Minibinder substitutions against Biomphalaria cerebellin-1-like protein

The target is a cerebellin-1-like protein from Biomphalaria.

Target sequence: MWTVGLFCLLFCSLSATTAQEECVDESAVISSVGITNIRVVQQGQILKYQKINANLGNGYDSNTGIFTAPRAGVYTVYLNGRSQKDKELYMALYLNNNKQRIMTIFTSVNNKHGRTNNSATLKLNKGDRLYVKAERDSYLWAEEDNTFNSMTIQRVAFS

Starting minibinder: MKIKLPFEFSVPKKIAEKEIKESLEDIEELAKKLKGKIVEVKRPPNPDPNAVNVIYIVEVELN

Predicted complex (target, then binder):
């Protein structure tokens, strides 16, 4: 027990064999997800980010659009949204079954694609669920190979 | 240790009074669940003329 913990802290120039891997906490949690083919999300619907750029910790389920925190900790959520020309986009971040919104993004501009982004940082317990819902019908600028509409969730501190 | 966590809202300007009131209520409830409190409210400008911003800074204790 003591040798594994101390070995992880003091391991600098030695081979990173068995003791190093046992001390390395697989606590890295990051989900980076995007939308490439959904153009409209109706009010009240959960956004399902189907393009997975990263999903360390396997917290994000693209079939449901729900991130489930695999470990307790402090998490940052970054939402980036781009609207179709002359169309609006209004989305909110929710936690579990709470009615409260944690963050919203909104844009409505004429003659160009809107851009909106915001972030939130909060403490989560293991099993907490985060998801994004459209507060009003939202018109996404989505083209193949472009993730203009994206969400990044990263565990930034232990708790 | 105490940290300050921002919760950022961008809402439609036409209904901003209603949406800002609701966002405040939302973050007051969230702050209770985090065992923290709102310590600052910021209103940075939004480049979208149809949007307004509000940011709530919640101070929480980390162990």

All structures and binding effects described here are computed predictions, not measurements.

Honestly, the E8→Y variant looks like a large improvement in predicted binding. In the binder's first strand, Y8 makes the same backbone hydrogen bond to target T104 and the same packing against target N118 as the glutamate, so the contacts do not explain the gain. This becomes the working design.

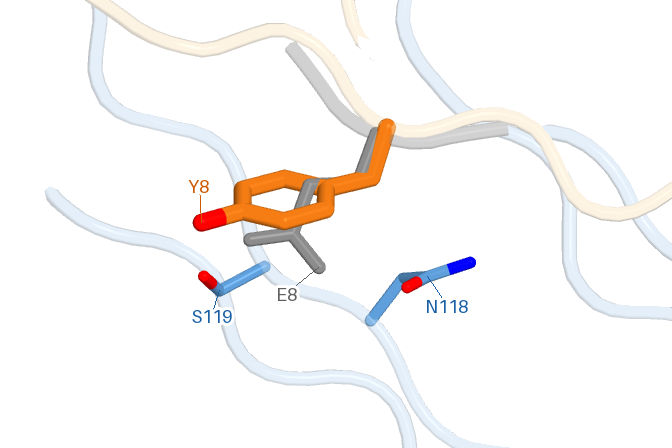
E8→Y beside target N118 and S119, with the old side chain gray, the new one orange and target residues blue. These views use one predicted model apiece and draw its polar contacts as dashes; the description keeps to bonds found in a majority of the models.

With F9→I/S10→I, predicted binding comes out weaker than for the working design. Binder F9 lies across target R101, I102, M103 and T104, while isoleucine reaches only M103 and T104. Next along the strand, I10 touches target F106 but loses serine's backbone pairing with T104, packing on I105 and hydrogen bond to N118. Either substitution could be responsible, and neither is kept.

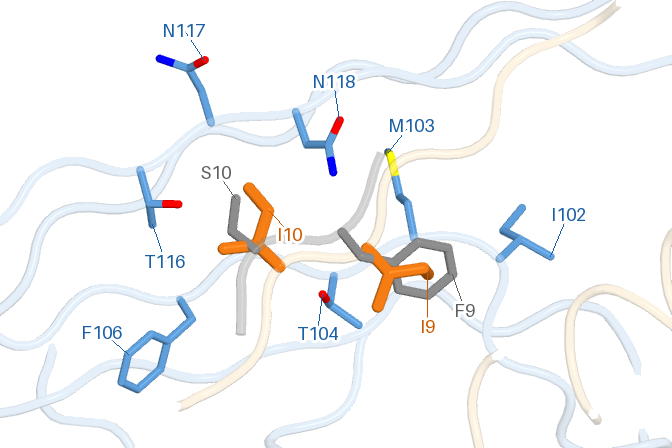
F9→I/S10→I with target I102, M103, T104, F106 and N118.

Applied alone, S10→N is predicted to be very detrimental to binding. Asparagine preserves the backbone bonds to target T104 and adds packing on F106, but its hydrogen bond goes to target T116 instead of N118. The site may need serine's short hydroxyl side chain, and S10 stays.

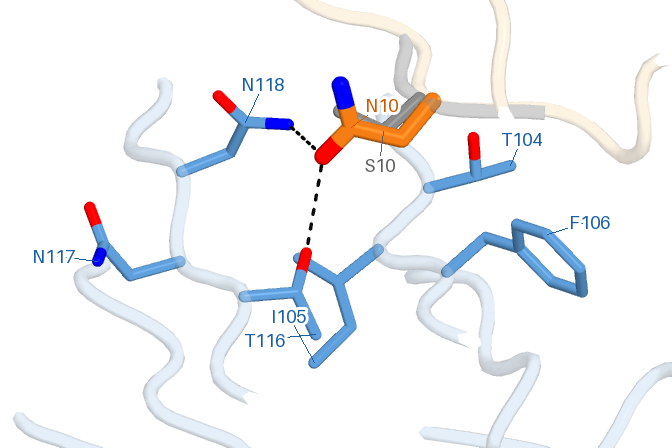
S10→N with target T104, F106, T116 and N118.

P12→I likely makes the binder much looser than the working design. Binder P12, in the first strand, rests against target Y90, F106 and R136. Proline's compact ring probably suits these aromatic residues while also fixing the local backbone. With isoleucine, the binder cannot be placed reliably on the target.

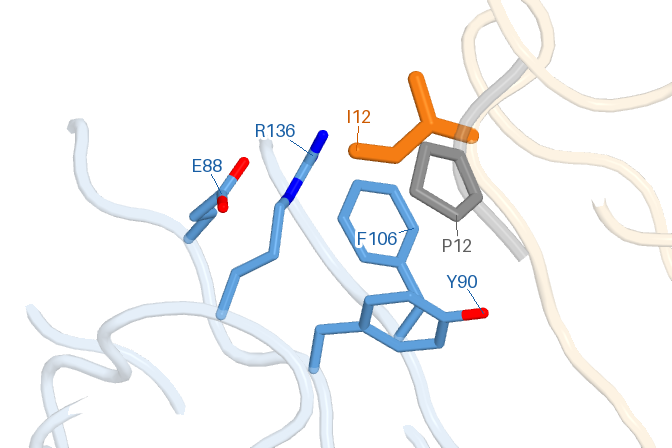
P12→I laid onto the working design's pose, with target Y90, F106 and R136.

Note: E19→Y is expected to weaken the complex greatly. From the binder's first helix, E19 hydrogen-bonds to target Y90 and forms a salt bridge with target R101. Tyrosine still packs against Y90 but makes neither polar interaction, which suggests that the carboxylate is what matters here.

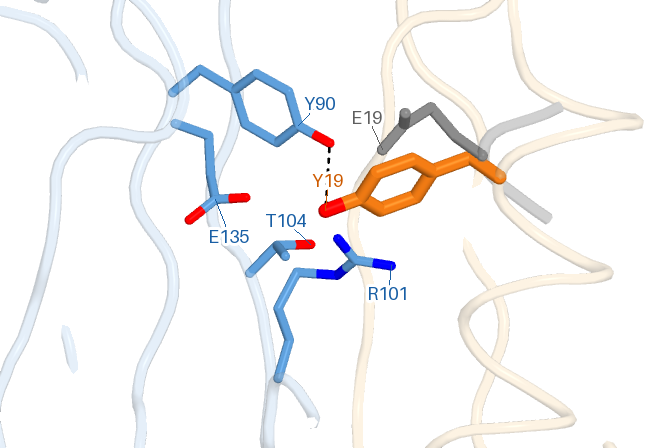
E19→Y with target Y90 and R101.

The L62→F variant looks like a wash for predicted binding. In the binder's third strand, L62 has no consistent contact with the target, whereas phenylalanine reaches target V74 and K123. This extra packing apparently adds little, so leucine stays.

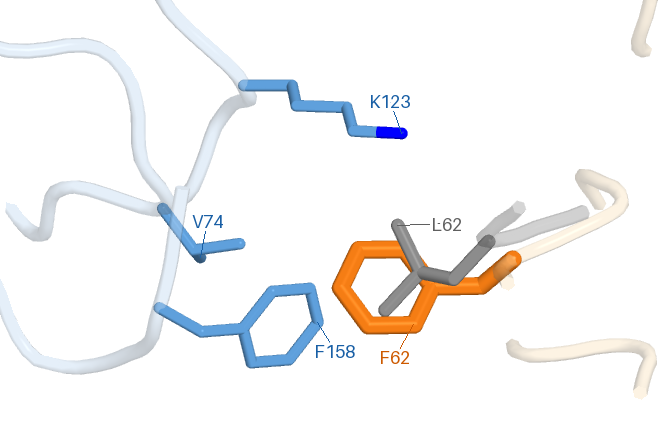
L62→F with target V74, K123 and F158.

With P12→Q/A51→T, predicted binding comes out far weaker, and no dependable binding position emerges. Binder P12 and the third-strand A51 both sit against target F106. The substitutions put larger, more polar side chains around that ring, though this variant cannot separate their effects.

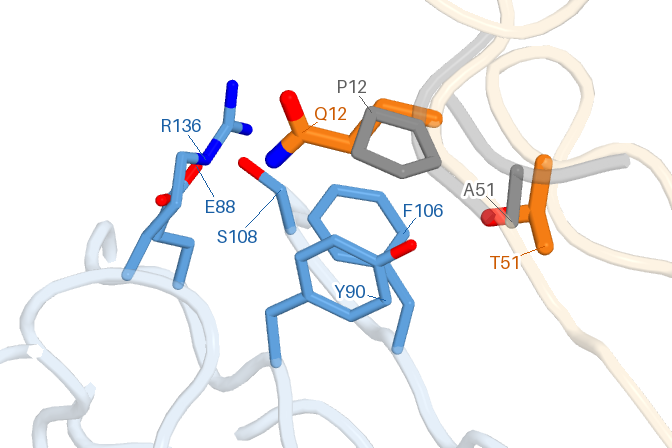
P12→Q/A51→T laid onto the working design's pose, with target Y90, F106 and R136.

Applied to the working design, E29→K is predicted to be neutral for binding. Binder E29, on the first helix, packs against target Q100, which lysine only grazes. Meanwhile, binder L30 replaces F7 against target I102. Tolerance of a charge reversal suggests that position 29 is peripheral, and the substitution is not kept.

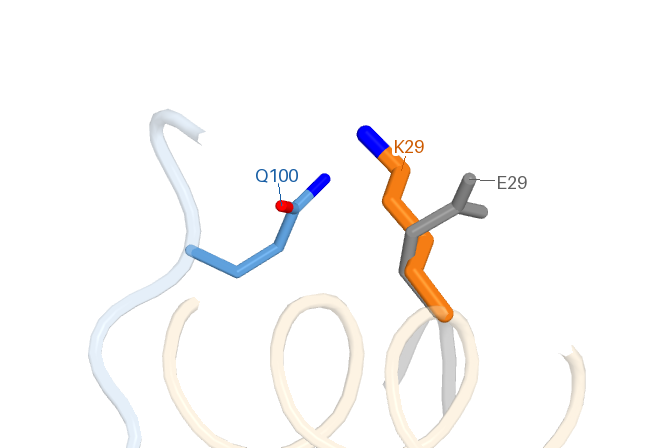
E29→K beside target Q100.

S10→K/E19→N likely makes a much looser binder, and its placement on the target becomes uncertain. A long, charged lysine replaces the serine that bonds to target N118, while a shorter, neutral asparagine replaces the glutamate paired with target R101. Either could account for the result.

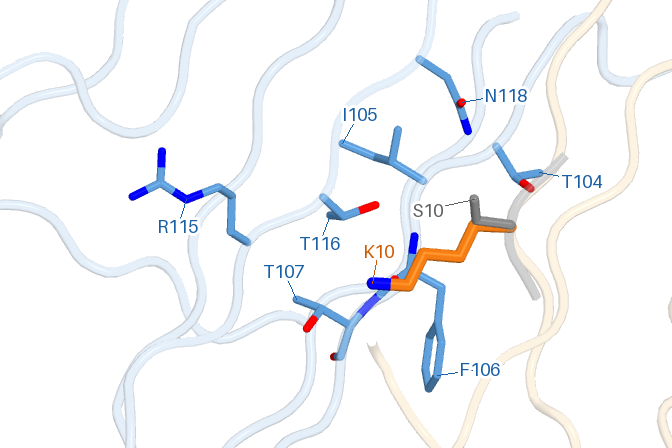
The S10→K substitution laid onto the working design's pose, with target T104, I105, F106 and N118.

Note: E19→G is expected to weaken the complex severely, leaving no trustworthy bound arrangement. Glycine offers no side chain to target Y90 or R101 and may also destabilize the binder's helix. Since both tyrosine and glycine fare poorly here, loss of the acidic group is the simplest shared explanation.

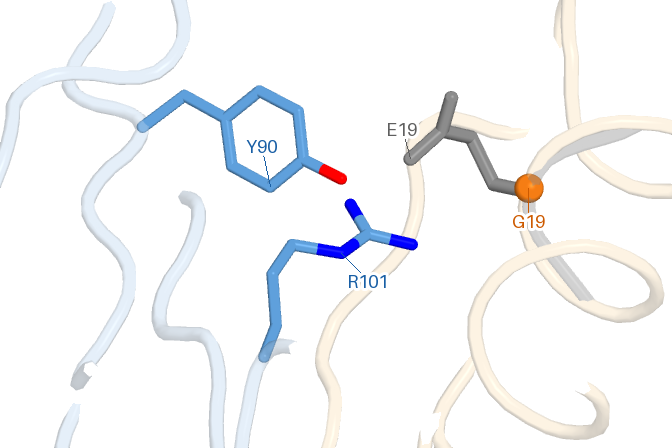
E19→G laid onto the working design's pose, with target Y90 and R101.

Honestly, the A51→V variant looks like a step backward in predicted binding. Valine still packs against target F106, but the nearby binder loop residue D48 loses its hydrogen bonds to target T107 and S108 and its contact with V109. The branched side chain may push this loop away, so alanine stays.

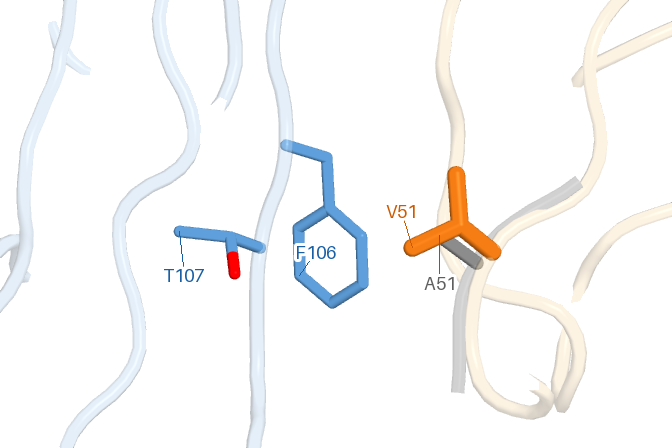
A51→V with target F106 and T107.

With L34→Y, predicted binding comes out stronger than for the working design. Binder L34, on the first helix, makes no lasting target contact. Tyrosine packs against target K123 and hydrogen-bonds to its backbone, plausibly because it combines longer reach with a hydroxyl tip. Binder L30 also gains contact with target Q100, while binder F7, E29 and K33 lose contacts with target I102, Q100 and N98, respectively. The working design now carries Y8 and Y34.

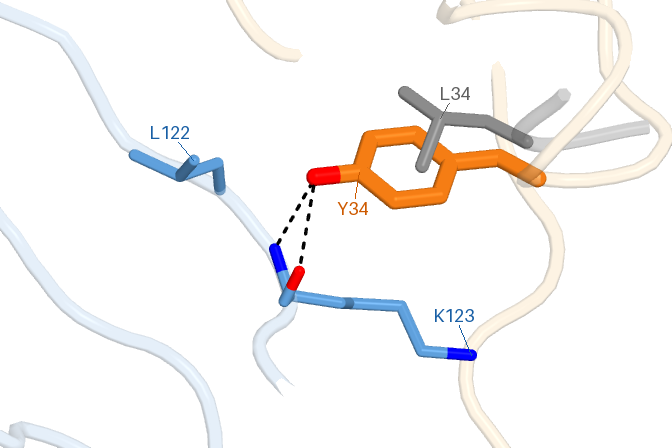
L34→Y with target L122 and K123.

Applied to this binder, D48→F is predicted to be strongly detrimental to binding. The loop aspartate hydrogen-bonds to target T107 and the backbone of S108, and touches V109. Phenylalanine packs against V109 and target R115 but cannot make those bonds. Packing seems a poor replacement for polar anchoring here, and D48 stays.

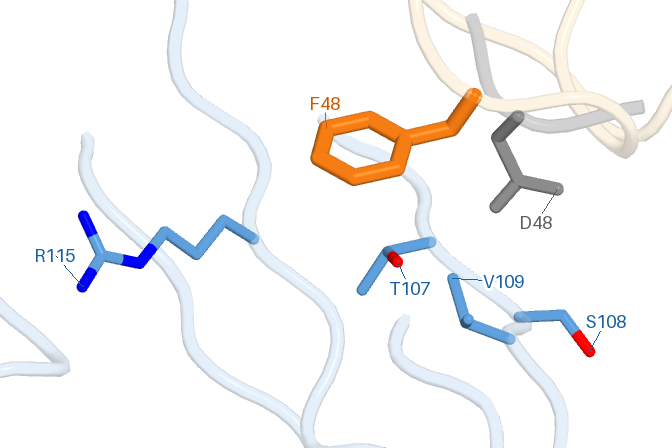
D48→F with target T107, S108, V109 and R115.

P12→Q by itself likely makes the binder far looser, again without a reliable placement. Losing the proline against target Y90, F106 and R136 is therefore enough to reproduce the P12→Q/A51→T outcome. Neither a hydrophobic nor a polar replacement serves, which points to proline's shape or rigidity.

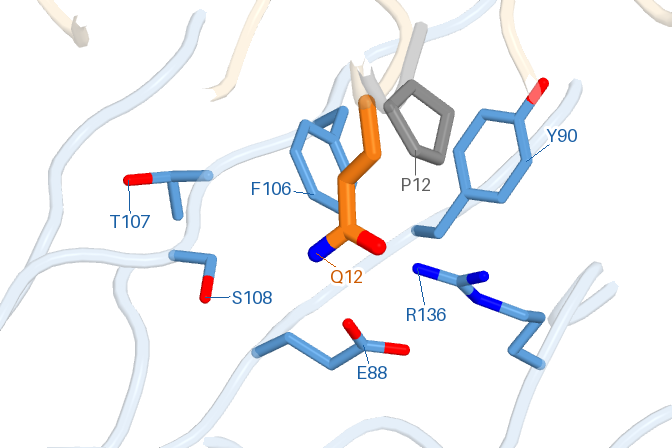
P12→Q laid onto the working design's pose, with target Y90, F106 and R136.

Note: F7→I/E22→F is expected to weaken the complex. In the first strand, I7 touches target A120, whereas F7 touches L122. On the helix, F22 merely brushes target R101, with which E22 forms a salt bridge. Binder P6 and Y8 gain backbone pairing with target T121 and S119, but binder V11 and E19 lose packing on target Y90, and L30 leaves Q100. The missing salt bridge is a plausible cost, though neither substitution is isolated. Both are dropped.

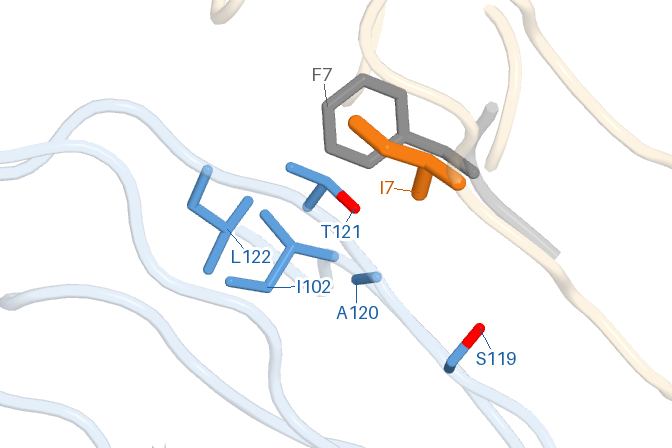
The F7→I substitution with target I102, A120, T121 and L122.

The S10→Y variant looks like a large step backward in predicted binding, with no convincing position on the target. A bulky ring probably cannot fit where serine sits among target T104, I105 and N118. This agrees with the other variants at position 10, all of which enlarge the side chain.

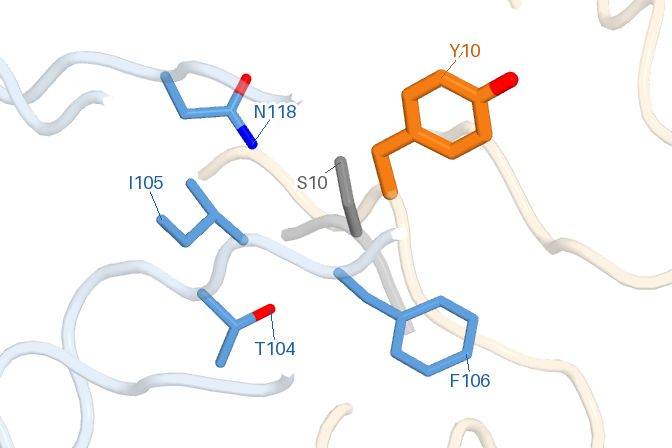
S10→Y laid onto the working design's pose, with target T104, I105, F106 and N118.

With V11→L, predicted binding comes out far weaker, and the bound arrangement is unresolved. Binder V11 packs against target Y90 from between S10 and P12. Leucine is also hydrophobic, but it is longer and lacks valine's strand-favoring branch near the backbone, so shape may be the constraint.

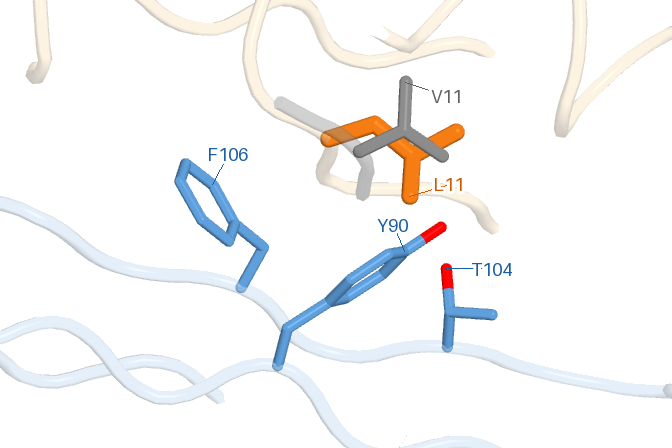
V11→L laid onto the working design's pose, with target Y90, T104 and F106.

Applied to the working design, Y8→I is predicted to be neutral for binding. Isoleucine keeps the backbone bond to target T104 and the packing on N118. An aromatic ring thus seems unnecessary at this strand position, but with no gain, tyrosine stays.

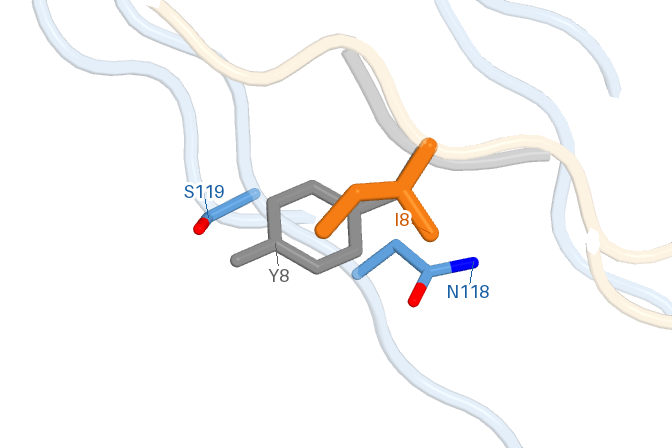
Y8→I with target N118 and S119.

F7→H/Y8→E likely makes a tighter binder than the working design. Where F7 packs against target L122, H7 packs on A120 and hydrogen-bonds to the backbone of target I102 and T121. The restored E8 keeps its contacts with target T104 and N118 and adds packing and backbone bonds with S119. Binder P6 now pairs with target T121, L5 reaches L122, and D26 bonds to the backbone of R101.

Histidine's polar ring can engage backbone groups as phenylalanine cannot, and may help seat the strand. Extended strand pairing is probably not the whole explanation, since it also appears in F7→I/E22→F. The gain belongs to the pair, and both substitutions are kept. Because glutamate fares much worse than tyrosine alongside F7, the preference at position 8 may depend on its surroundings.

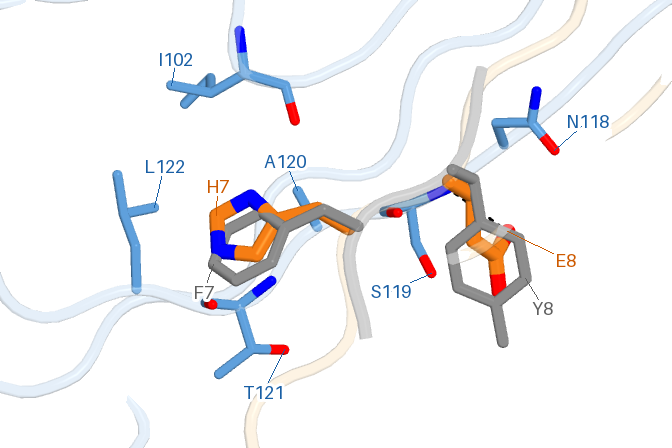
F7→H/Y8→E with target I102, N118, S119, A120 and T121.

This last variant is the best design overall. It differs from the start only by F7→H/L34→Y, has a confidently modelled interface and is predicted to bind far better.

Final minibinder: MKIKLPHEFSVPKKIAEKEIKESLEDIEELAKKYKGKIVEVKRPPNPDPNAVNVIYIVEVELN

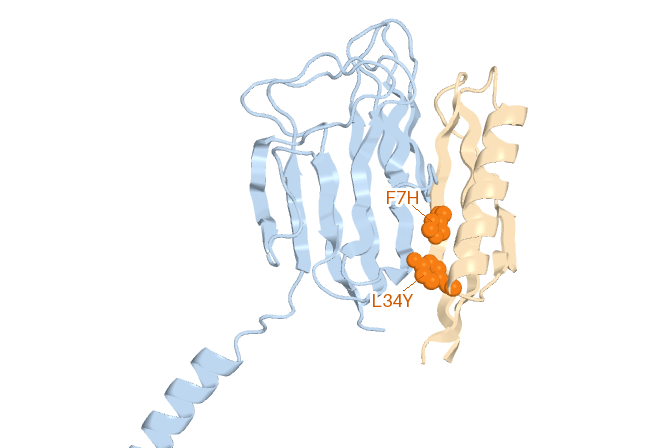
The final complex, with the target pale blue, the binder pale orange and side chains that differ from the start as orange spheres.

The predictions favor a binder whose first strand pairs with target T104, S119 and T121. Along that strand, they favor the H7 and E8 combination, a broad F9 across target R101 to T104, a small S10 bonding to N118, and compact V11 and P12 against target Y90, with the proline also meeting F106. On the helix, the favored arrangement sets acidic E19, E22 and D26 around target R101, with the clearest evidence for E19, and extends Y34 to target K123. A small A51 beside target F106 and a hydrogen-bonding D48 at target T107 and S108 complete the interface.

The changes to avoid, by these predictions, are larger side chains at binder positions 10, 11 and 51, replacement of P12, and loss of the carboxylates at 19 and 48. Lysine at 29 and phenylalanine at 62 appear tolerated but offer no predicted benefit.